Engineer: The surface our nanobody covers is a mostly helical patch, with a short loop, on an integrase from Marinobacteraceae.

The target sequence is: MQLDRVLENLDFRRLQPNERKRYINRIHNVVVVIEKRFPEVVRPDQIKLKHAQYFRNVWLPNHSASERTRQEHMRALGLLVMALGRDQSWLGALGITQPKGRGGRPTSVGVKKQKP

The starting binder is: QVQLVETGGGLVQPGGSLRLSCTASGFTFKRYVMNWVRQAPGKGLEWLSGINGYGDITYYADSVKGRFTISRDNAKNTLYLQMNSLQPDDTAVYFCAKSDILGEDPKENLRNLEYWGQGTQVTVSS

Folding the sequences together gives this model.
Amino acid sequence: MQLDRVLENLDFRRLQPNERKRYINRIHNVVVVIEKRFPEVVRPDQIKLKHAQYFRNVWLPNHSASERTRQEHMRALGLLVMALGRDQSWLGALGITQPKGRGGRPTSVGVKKQKP
Amino acid sequence: QVQLVETGGGLVQPGGSLRLSCTASGFTFKRYVMNWVRQAPGKGLEWLSGINGYGDITYYADSVKGRFTISRDNAKNTLYLQMNSLQPDDTAVYFCAKSDILGEDPKENLRNLEYWGQGTQVTVSS
């Protein structure tokens, strides 16, 4: 699945180059897992909440060896949801705590403004 | 049918270098993560390194970081492992393997391997 247009909605400018590559790789991991389980999903716009819930609730608990890896892929799942322009209710449904900046706290990756 | 064929193993002195190759067929090589794993005599599998389809993201196990370099040539359907500063405890059968997913954790990467080659023997001895 091509993610180039979806990833353009994310602002990676505050990340070091190696950090950016890691976030992008983890987002691709999420999407590959979804594609493999749901072969009818071939475009990013076809990703529905049930596909994200499969990754969160089924795949990730059975395939992560560490809490750190689990947290990193949870963060990547949240970035994917935001990049797709999905409703904020998806983050709650996925158990994702939004890391809002508290006095400039870092989520180094934002979402760019919607294009007209 | 998926086939992965490793070559380039052999006997080398401590401190020496080897370059392993893995020729792939039966799948769209550039769409898959490729990995190197090894199995020392009497031991389990050890994940060593992985590289994404484009070849621009690589990870290494701590035991080989700085000494081994993974690379791929998608035009030749070939995966490489450059091994430098070899020591006797690098003696093992080395396998290439394909997966969909690339991570930093060796145990998770082992779980995600889909297919292995036959392996090539590397022996580091005086």

Analyst: The structures and outcomes here are all computed, so experiments might show something different. Numbering runs sequentially along each chain, without an antibody scheme. Every candidate adds binder mutations to the incumbent, the best design so far, and is compared with it.

Engineer: In CDR3, I101 rests against target N29 and W59, while E108 hydrogen-bonds to target T69 and the backbone of A65 and S66. What do I to F at position 101 and E to H at position 108 do to affinity?

Analyst: They lower predicted affinity sharply, leaving no reliable binding pose. Phenylalanine may crowd its site, and histidine may fail to replace the carboxylate's hydrogen bonds.

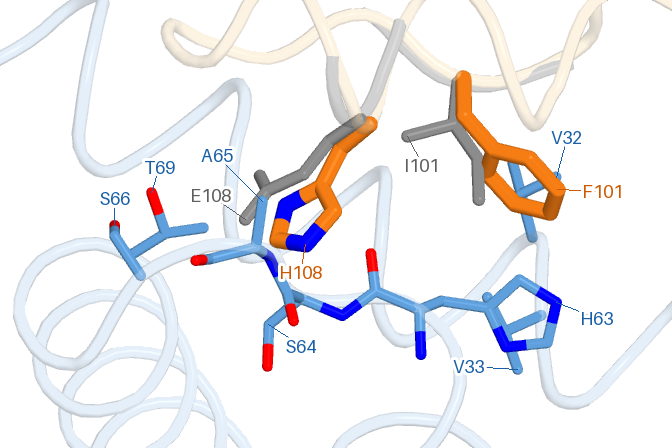
I to F at position 101 and E to H at position 108 are overlaid on the earlier pose near target V32, V33 and T69, with old side chains gray, new ones orange and target residues blue. In every panel, a dashed line is a polar contact in that particular model; the text counts only contacts that most of the models share.

Engineer: Y59 in CDR2 lies against target R22, and E108 holds the target's loop. Would Y to Q at position 59 with E to L at position 108 be a gain or a loss?

Analyst: A large predicted loss, with the binder's placement uncertain. Leucine's side chain cannot accept hydrogen bonds, and glutamine offers arginine no aromatic face; either could be responsible.

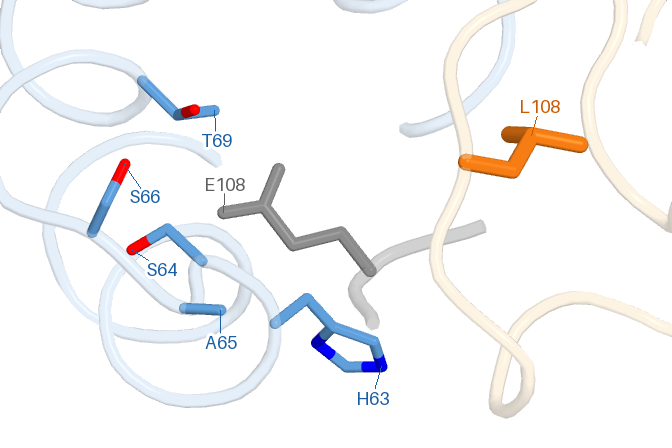
E to L at position 108 is overlaid on the earlier pose beside target S64, A65, S66 and T69.

Engineer: In CDR3, D100 forms a salt bridge with target K36, and E104 with target R22 and R26. I only have budget for improvements. Does D to M at position 100 with E to D at position 104 qualify?

Analyst: It doesn't; modelled binding falls steeply and no dependable pose emerges. Methionine removes the charge facing K36, a plausible cost, though the mutations aren't separated here.

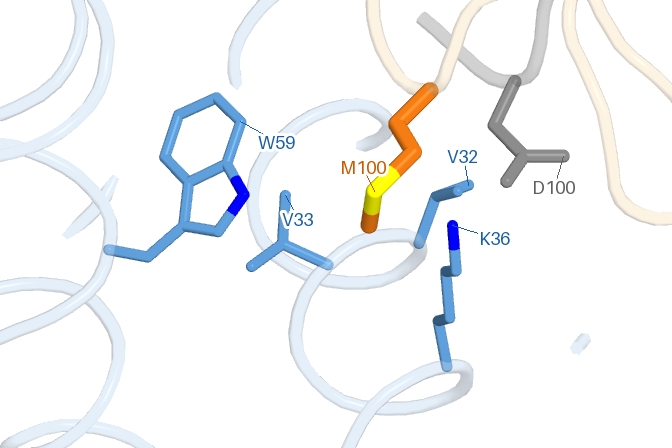
D to M at position 100 appears with target V32, V33, K36 and W59.

Engineer: I57 in CDR2 touches target K21 and N25, and I101 touches target N29 and W59. What would you expect from I to V at position 57 and I to N at position 101?

Analyst: Expect much weaker binding. The geometry is unresolved, but a polar amide probably suits the tryptophan poorly, and valine may lose some reach.

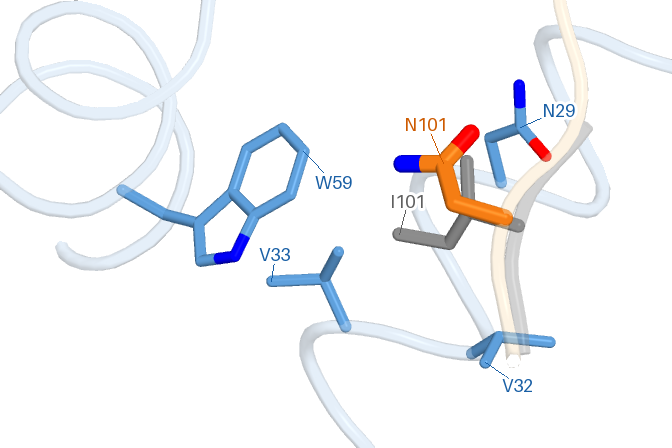
I to N at position 101 is overlaid on the earlier pose among target N29, V32, V33 and W59.

Engineer: Take D to Q at position 100 and I to P at position 101, where the binder meets target K36 and W59. Would that candidate be preferred over the incumbent?

Analyst: No, the incumbent is predicted to bind far better. The candidate has no convincing pose. Glutamine gives up the salt bridge, and proline may distort CDR3 by restricting its backbone.

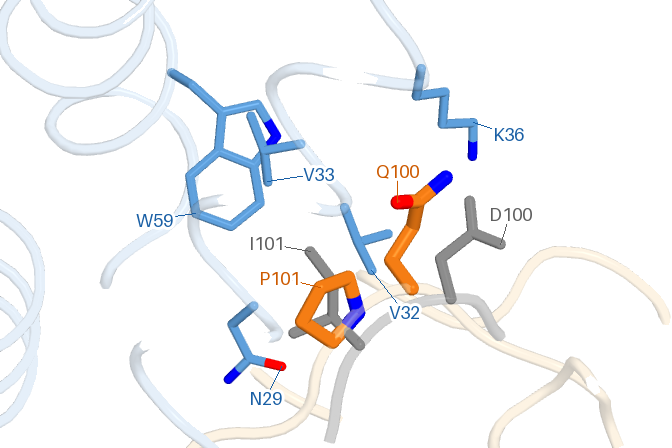
D to Q at position 100 and I to P at position 101 are overlaid on the earlier pose near target N29, K36 and W59.

Engineer: K30 in CDR1 has no lasting target contact, while D100 pairs with target K36. How do K to R at position 30 and D to E at position 100 affect affinity?

Analyst: They lower predicted affinity, and the pose becomes uncertain. Both charges are preserved, so glutamate's extra length may matter, though an indirect effect of the arginine is possible.

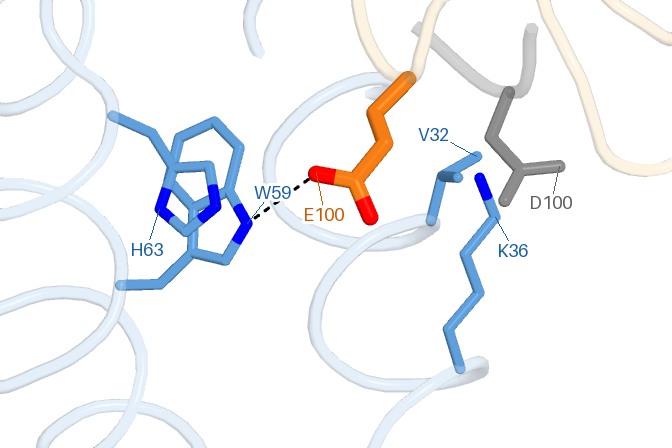
D to E at position 100 is shown with target V32, K36, W59 and H63.

Engineer: Binder Y59 and E104 both engage target R22, and E104 also reaches target R26. Is Y to V at position 59 with E to R at position 104 a gain or a loss?

Analyst: A heavy computed loss, without a trustworthy pose. An arginine facing arginines probably turns attraction into repulsion, and valine removes the aromatic ring too.

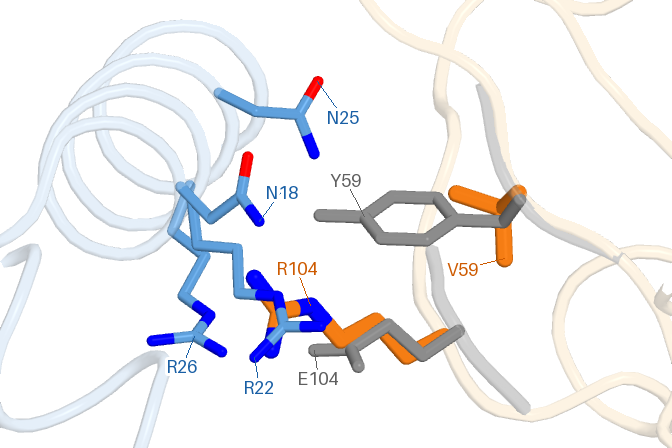
Y to V at position 59 and E to R at position 104 are overlaid on the earlier pose near target R22, N25 and R26.

Engineer: I101 sits on target N29 and W59, and the backbone of L102 hydrogen-bonds to target N25 and N29. Does I to V at position 101 with L to Q at position 102 earn a place in my budget?

Analyst: It doesn't; predicted binding drops greatly, with no clear placement. Glutamine could make the same backbone bonds, so those contacts don't explain it, and neither mutation can be singled out.

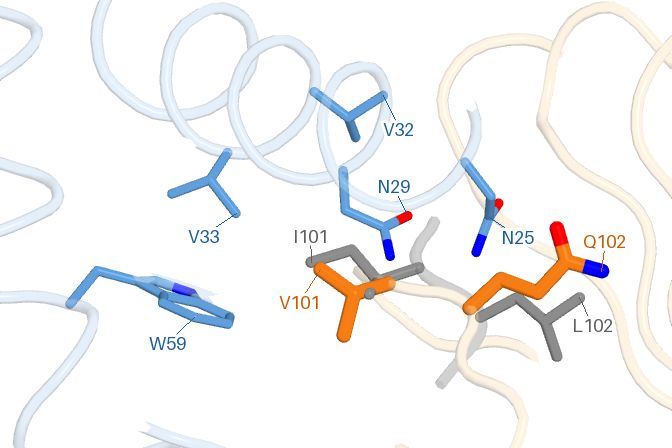
I to V at position 101 and L to Q at position 102 appear beside target N25, N29 and W59.

Engineer: G103 in CDR3 makes no consistent contact, and E104 pairs with target R22 and R26. What should I expect from G to F at position 103 and E to D at position 104?

Analyst: Expect much stronger binding; this becomes the incumbent, carrying both mutations forward. F103 nestles against target W59, T69 and H73. D104 keeps both salt bridges and lies against R22, though near the target's like-charged E72. Binder E108 shifts its loop contacts, R111 gains contact with target A65, and binder E114 loses its salt bridge to target K36. The ring plausibly covers surface that glycine leaves bare, but aspartate may share the credit.

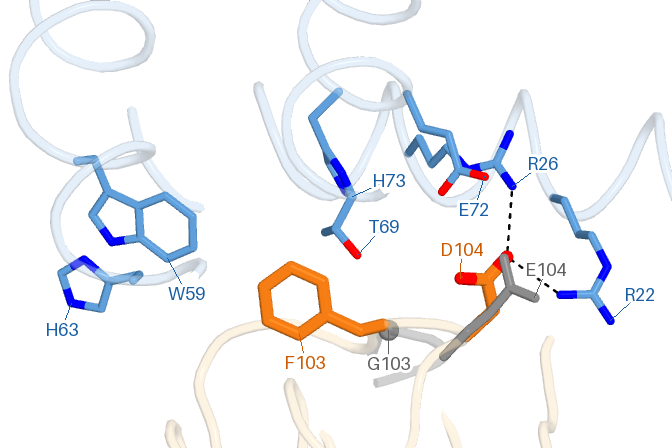
G to F at position 103 and E to D at position 104 are shown with target R22, R26, W59, T69 and H73.

Engineer: In CDR3, D105 grazes target S66 and T69, and R111 leans on target A65. Would D to N at position 105 with R to H at position 111 be preferred?

Analyst: No, the incumbent's modelled binding is far better. N105 has no persistent contact, and H111 only brushes target H63. Binder E108 gains a hydrogen bond to T69 but loses packing against S66. Losing arginine's reach or aspartate's charge may loosen this edge.

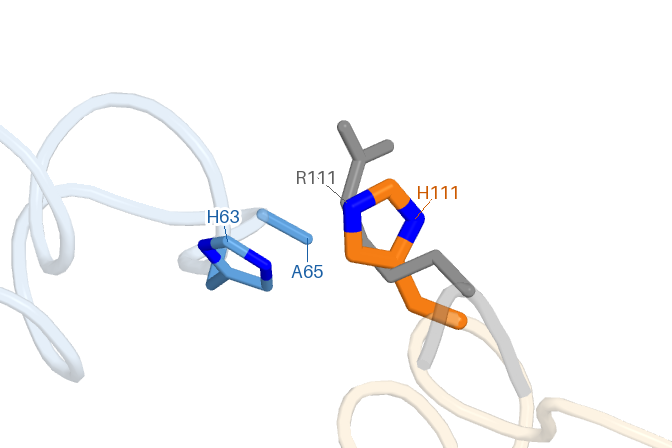
R to H at position 111 appears beside target H63 and A65.

Engineer: Y32 in CDR1 rests on target K36, and D104 bridges target R22 and R26. What do Y to R at position 32 and D to N at position 104 do to affinity?

Analyst: They lower it in the prediction. Neither new residue holds a contact, although binder I101 gains target V33 and binder E114 regains target K36. The lost salt bridges probably matter, as may placing a positive charge near that lysine.

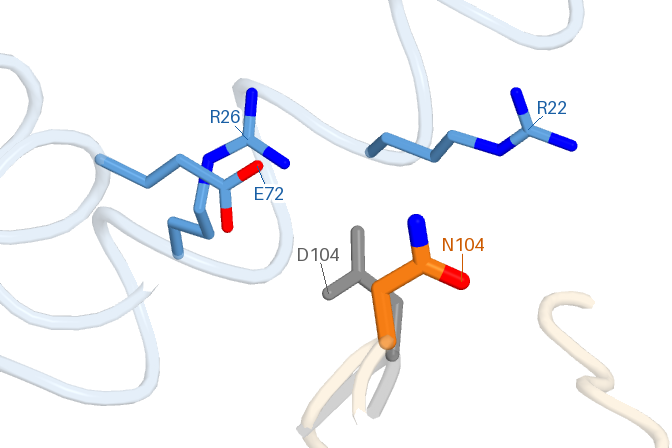
D to N at position 104 is shown with target R22, R26 and E72.

Engineer: D100 pairs with target K36, and E108 hydrogen-bonds to target S64, A65 and S66. Would D to Q at position 100 with E to Q at position 108 be a gain or a loss?

Analyst: A large predicted loss, with no settled pose. Amides can still form hydrogen bonds, which suggests that the negative charge matters at one or both sites.

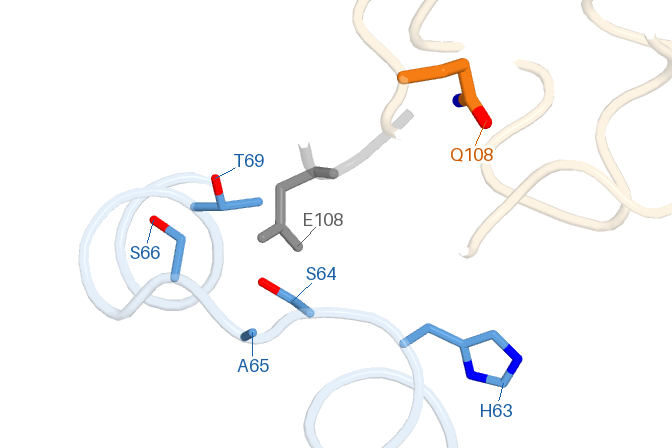
E to Q at position 108 is overlaid on the earlier pose near target S64, A65, S66 and T69.

Engineer: Consider D to I at position 100, opposite target K36, and L to S at position 102, whose backbone bonds to target N25 and N29. Does that qualify for the budget?

Analyst: It doesn't; computed binding goes down. I100 touches K36 without a salt bridge, and S102 keeps the backbone bonds. Binder Y59 trades target R22 for a hydrogen bond to N25, and I101 loses target V32. The missing charge is a likely cause, though leucine's bulk may count too.

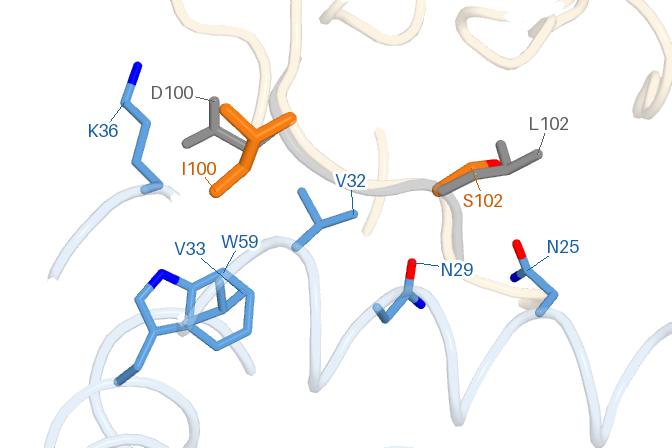
D to I at position 100 and L to S at position 102 appear with target N25, N29 and K36.

Engineer: R31 in CDR1 skims target K36, while I101 contacts target N29, V32 and W59. What would you expect from R to K at position 31 and I to V at position 101?

Analyst: Expect stronger binding, probably; both mutations join the incumbent. K31 still skims K36, and V101 keeps N29 and W59 but loses V32. Binder E108 also loses its bond to the backbone of target S66, so the contacts don't explain the gain. Valine is evidently tolerated here, which casts suspicion on glutamine at position 102 in the earlier pairing, although that candidate also lacks F103 and D104.

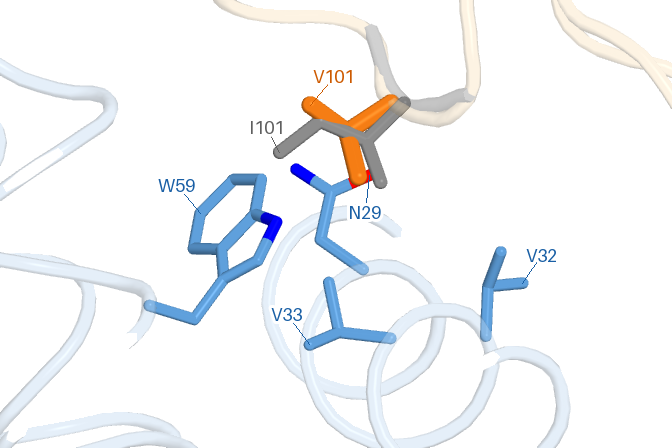
I to V at position 101 is shown among target N29, V32, V33 and W59.

Engineer: F103 contacts target W59, T69 and H73, and D104 pairs with target R22 and R26. Would F to G at position 103 with D to E at position 104 be preferred over the incumbent?

Analyst: No, the incumbent is predicted to bind far better. This reversal leaves no reliable pose. Since glutamate keeps the charge, losing the ring seems the likelier cause, but the positions again change together.

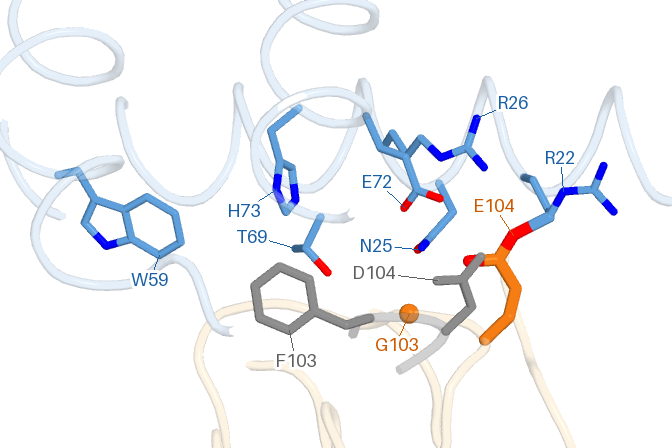
F to G at position 103 and D to E at position 104 appear with target R22, R26, W59 and H73.

Engineer: V101 touches target N29 and W59, while D105 lightly meets target S66 and T69. What do V to S at position 101 and D to S at position 105 do to affinity?

Analyst: They reduce predicted affinity greatly, and placement is uncertain. Serine may be too small and polar for W59, and D105 might help shape CDR3 despite its faint contacts.

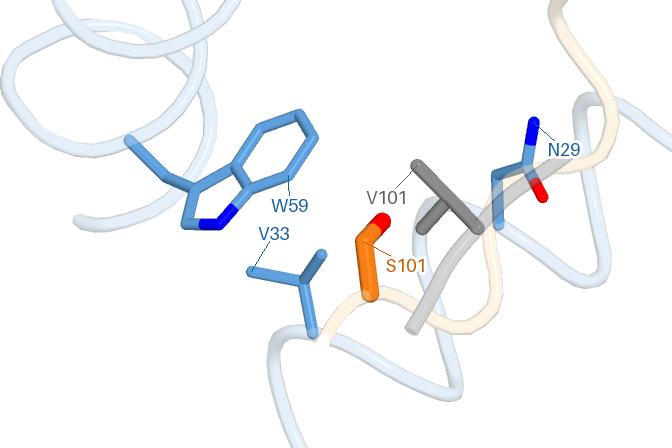
V to S at position 101 is overlaid on the earlier pose near target N29, V33 and W59.

Engineer: Binder V101 and F103 both lie against target W59. Is V to P at position 101 with F to G at position 103 a gain or a loss?

Analyst: A large modelled loss, with no dependable pose. Removing the ring probably sacrifices packing, while proline and glycine may alter the loop's shape.

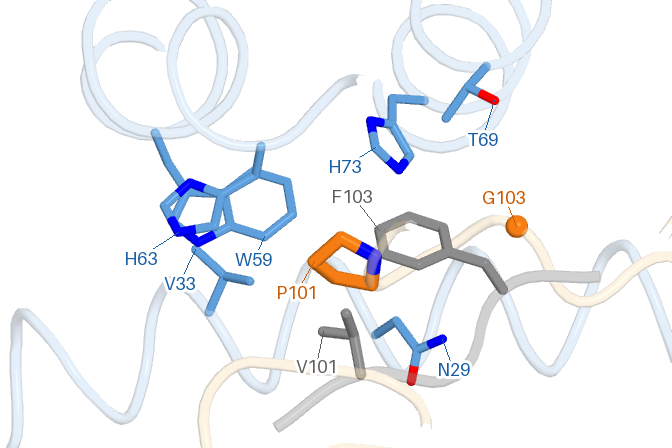
V to P at position 101 and F to G at position 103 are shown with target N29, W59, T69 and H73.

Engineer: Which design comes out best overall?

Analyst: The incumbent, predicted to bind far better than the start, with a confidently modelled interface. It carries R to K at position 31, I to V at position 101, G to F at position 103 and E to D at position 104.

Its sequence is: QVQLVETGGGLVQPGGSLRLSCTASGFTFKKYVMNWVRQAPGKGLEWLSGINGYGDITYYADSVKGRFTISRDNAKNTLYLQMNSLQPDDTAVYFCAKSDVLFDDPKENLRNLEYWGQGTQVTVSS

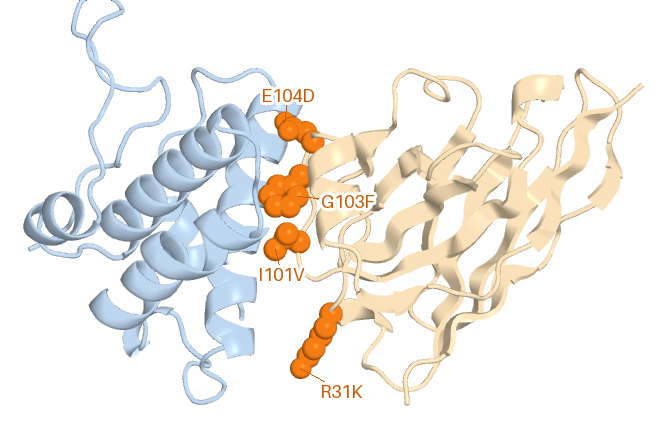
The whole final complex shows the target in pale blue and the binder in pale orange, with side chains that differ from the start as orange spheres.

Engineer: What does this target want from a binder?

Analyst: The predictions favor a CDR3 with a hydrophobic center flanked by acids. In the center, compact V101 and aromatic F103 meet target W59, while the backbone of L102 bonds to target N25 and N29. Around them, D100 pairs with target K36, D104 with target R22 and R26, and E108 hydrogen-bonds to the target's loop. Binder Y32, I57, Y59, R111 and N112 add supporting contacts.

Because the mutations come in pairs, individual preferences remain inferences. Still, the predictions argue against neutralizing or reversing those acids, putting polar, aromatic or proline residues at position 101, making position 102 polar, or removing the ring at position 103.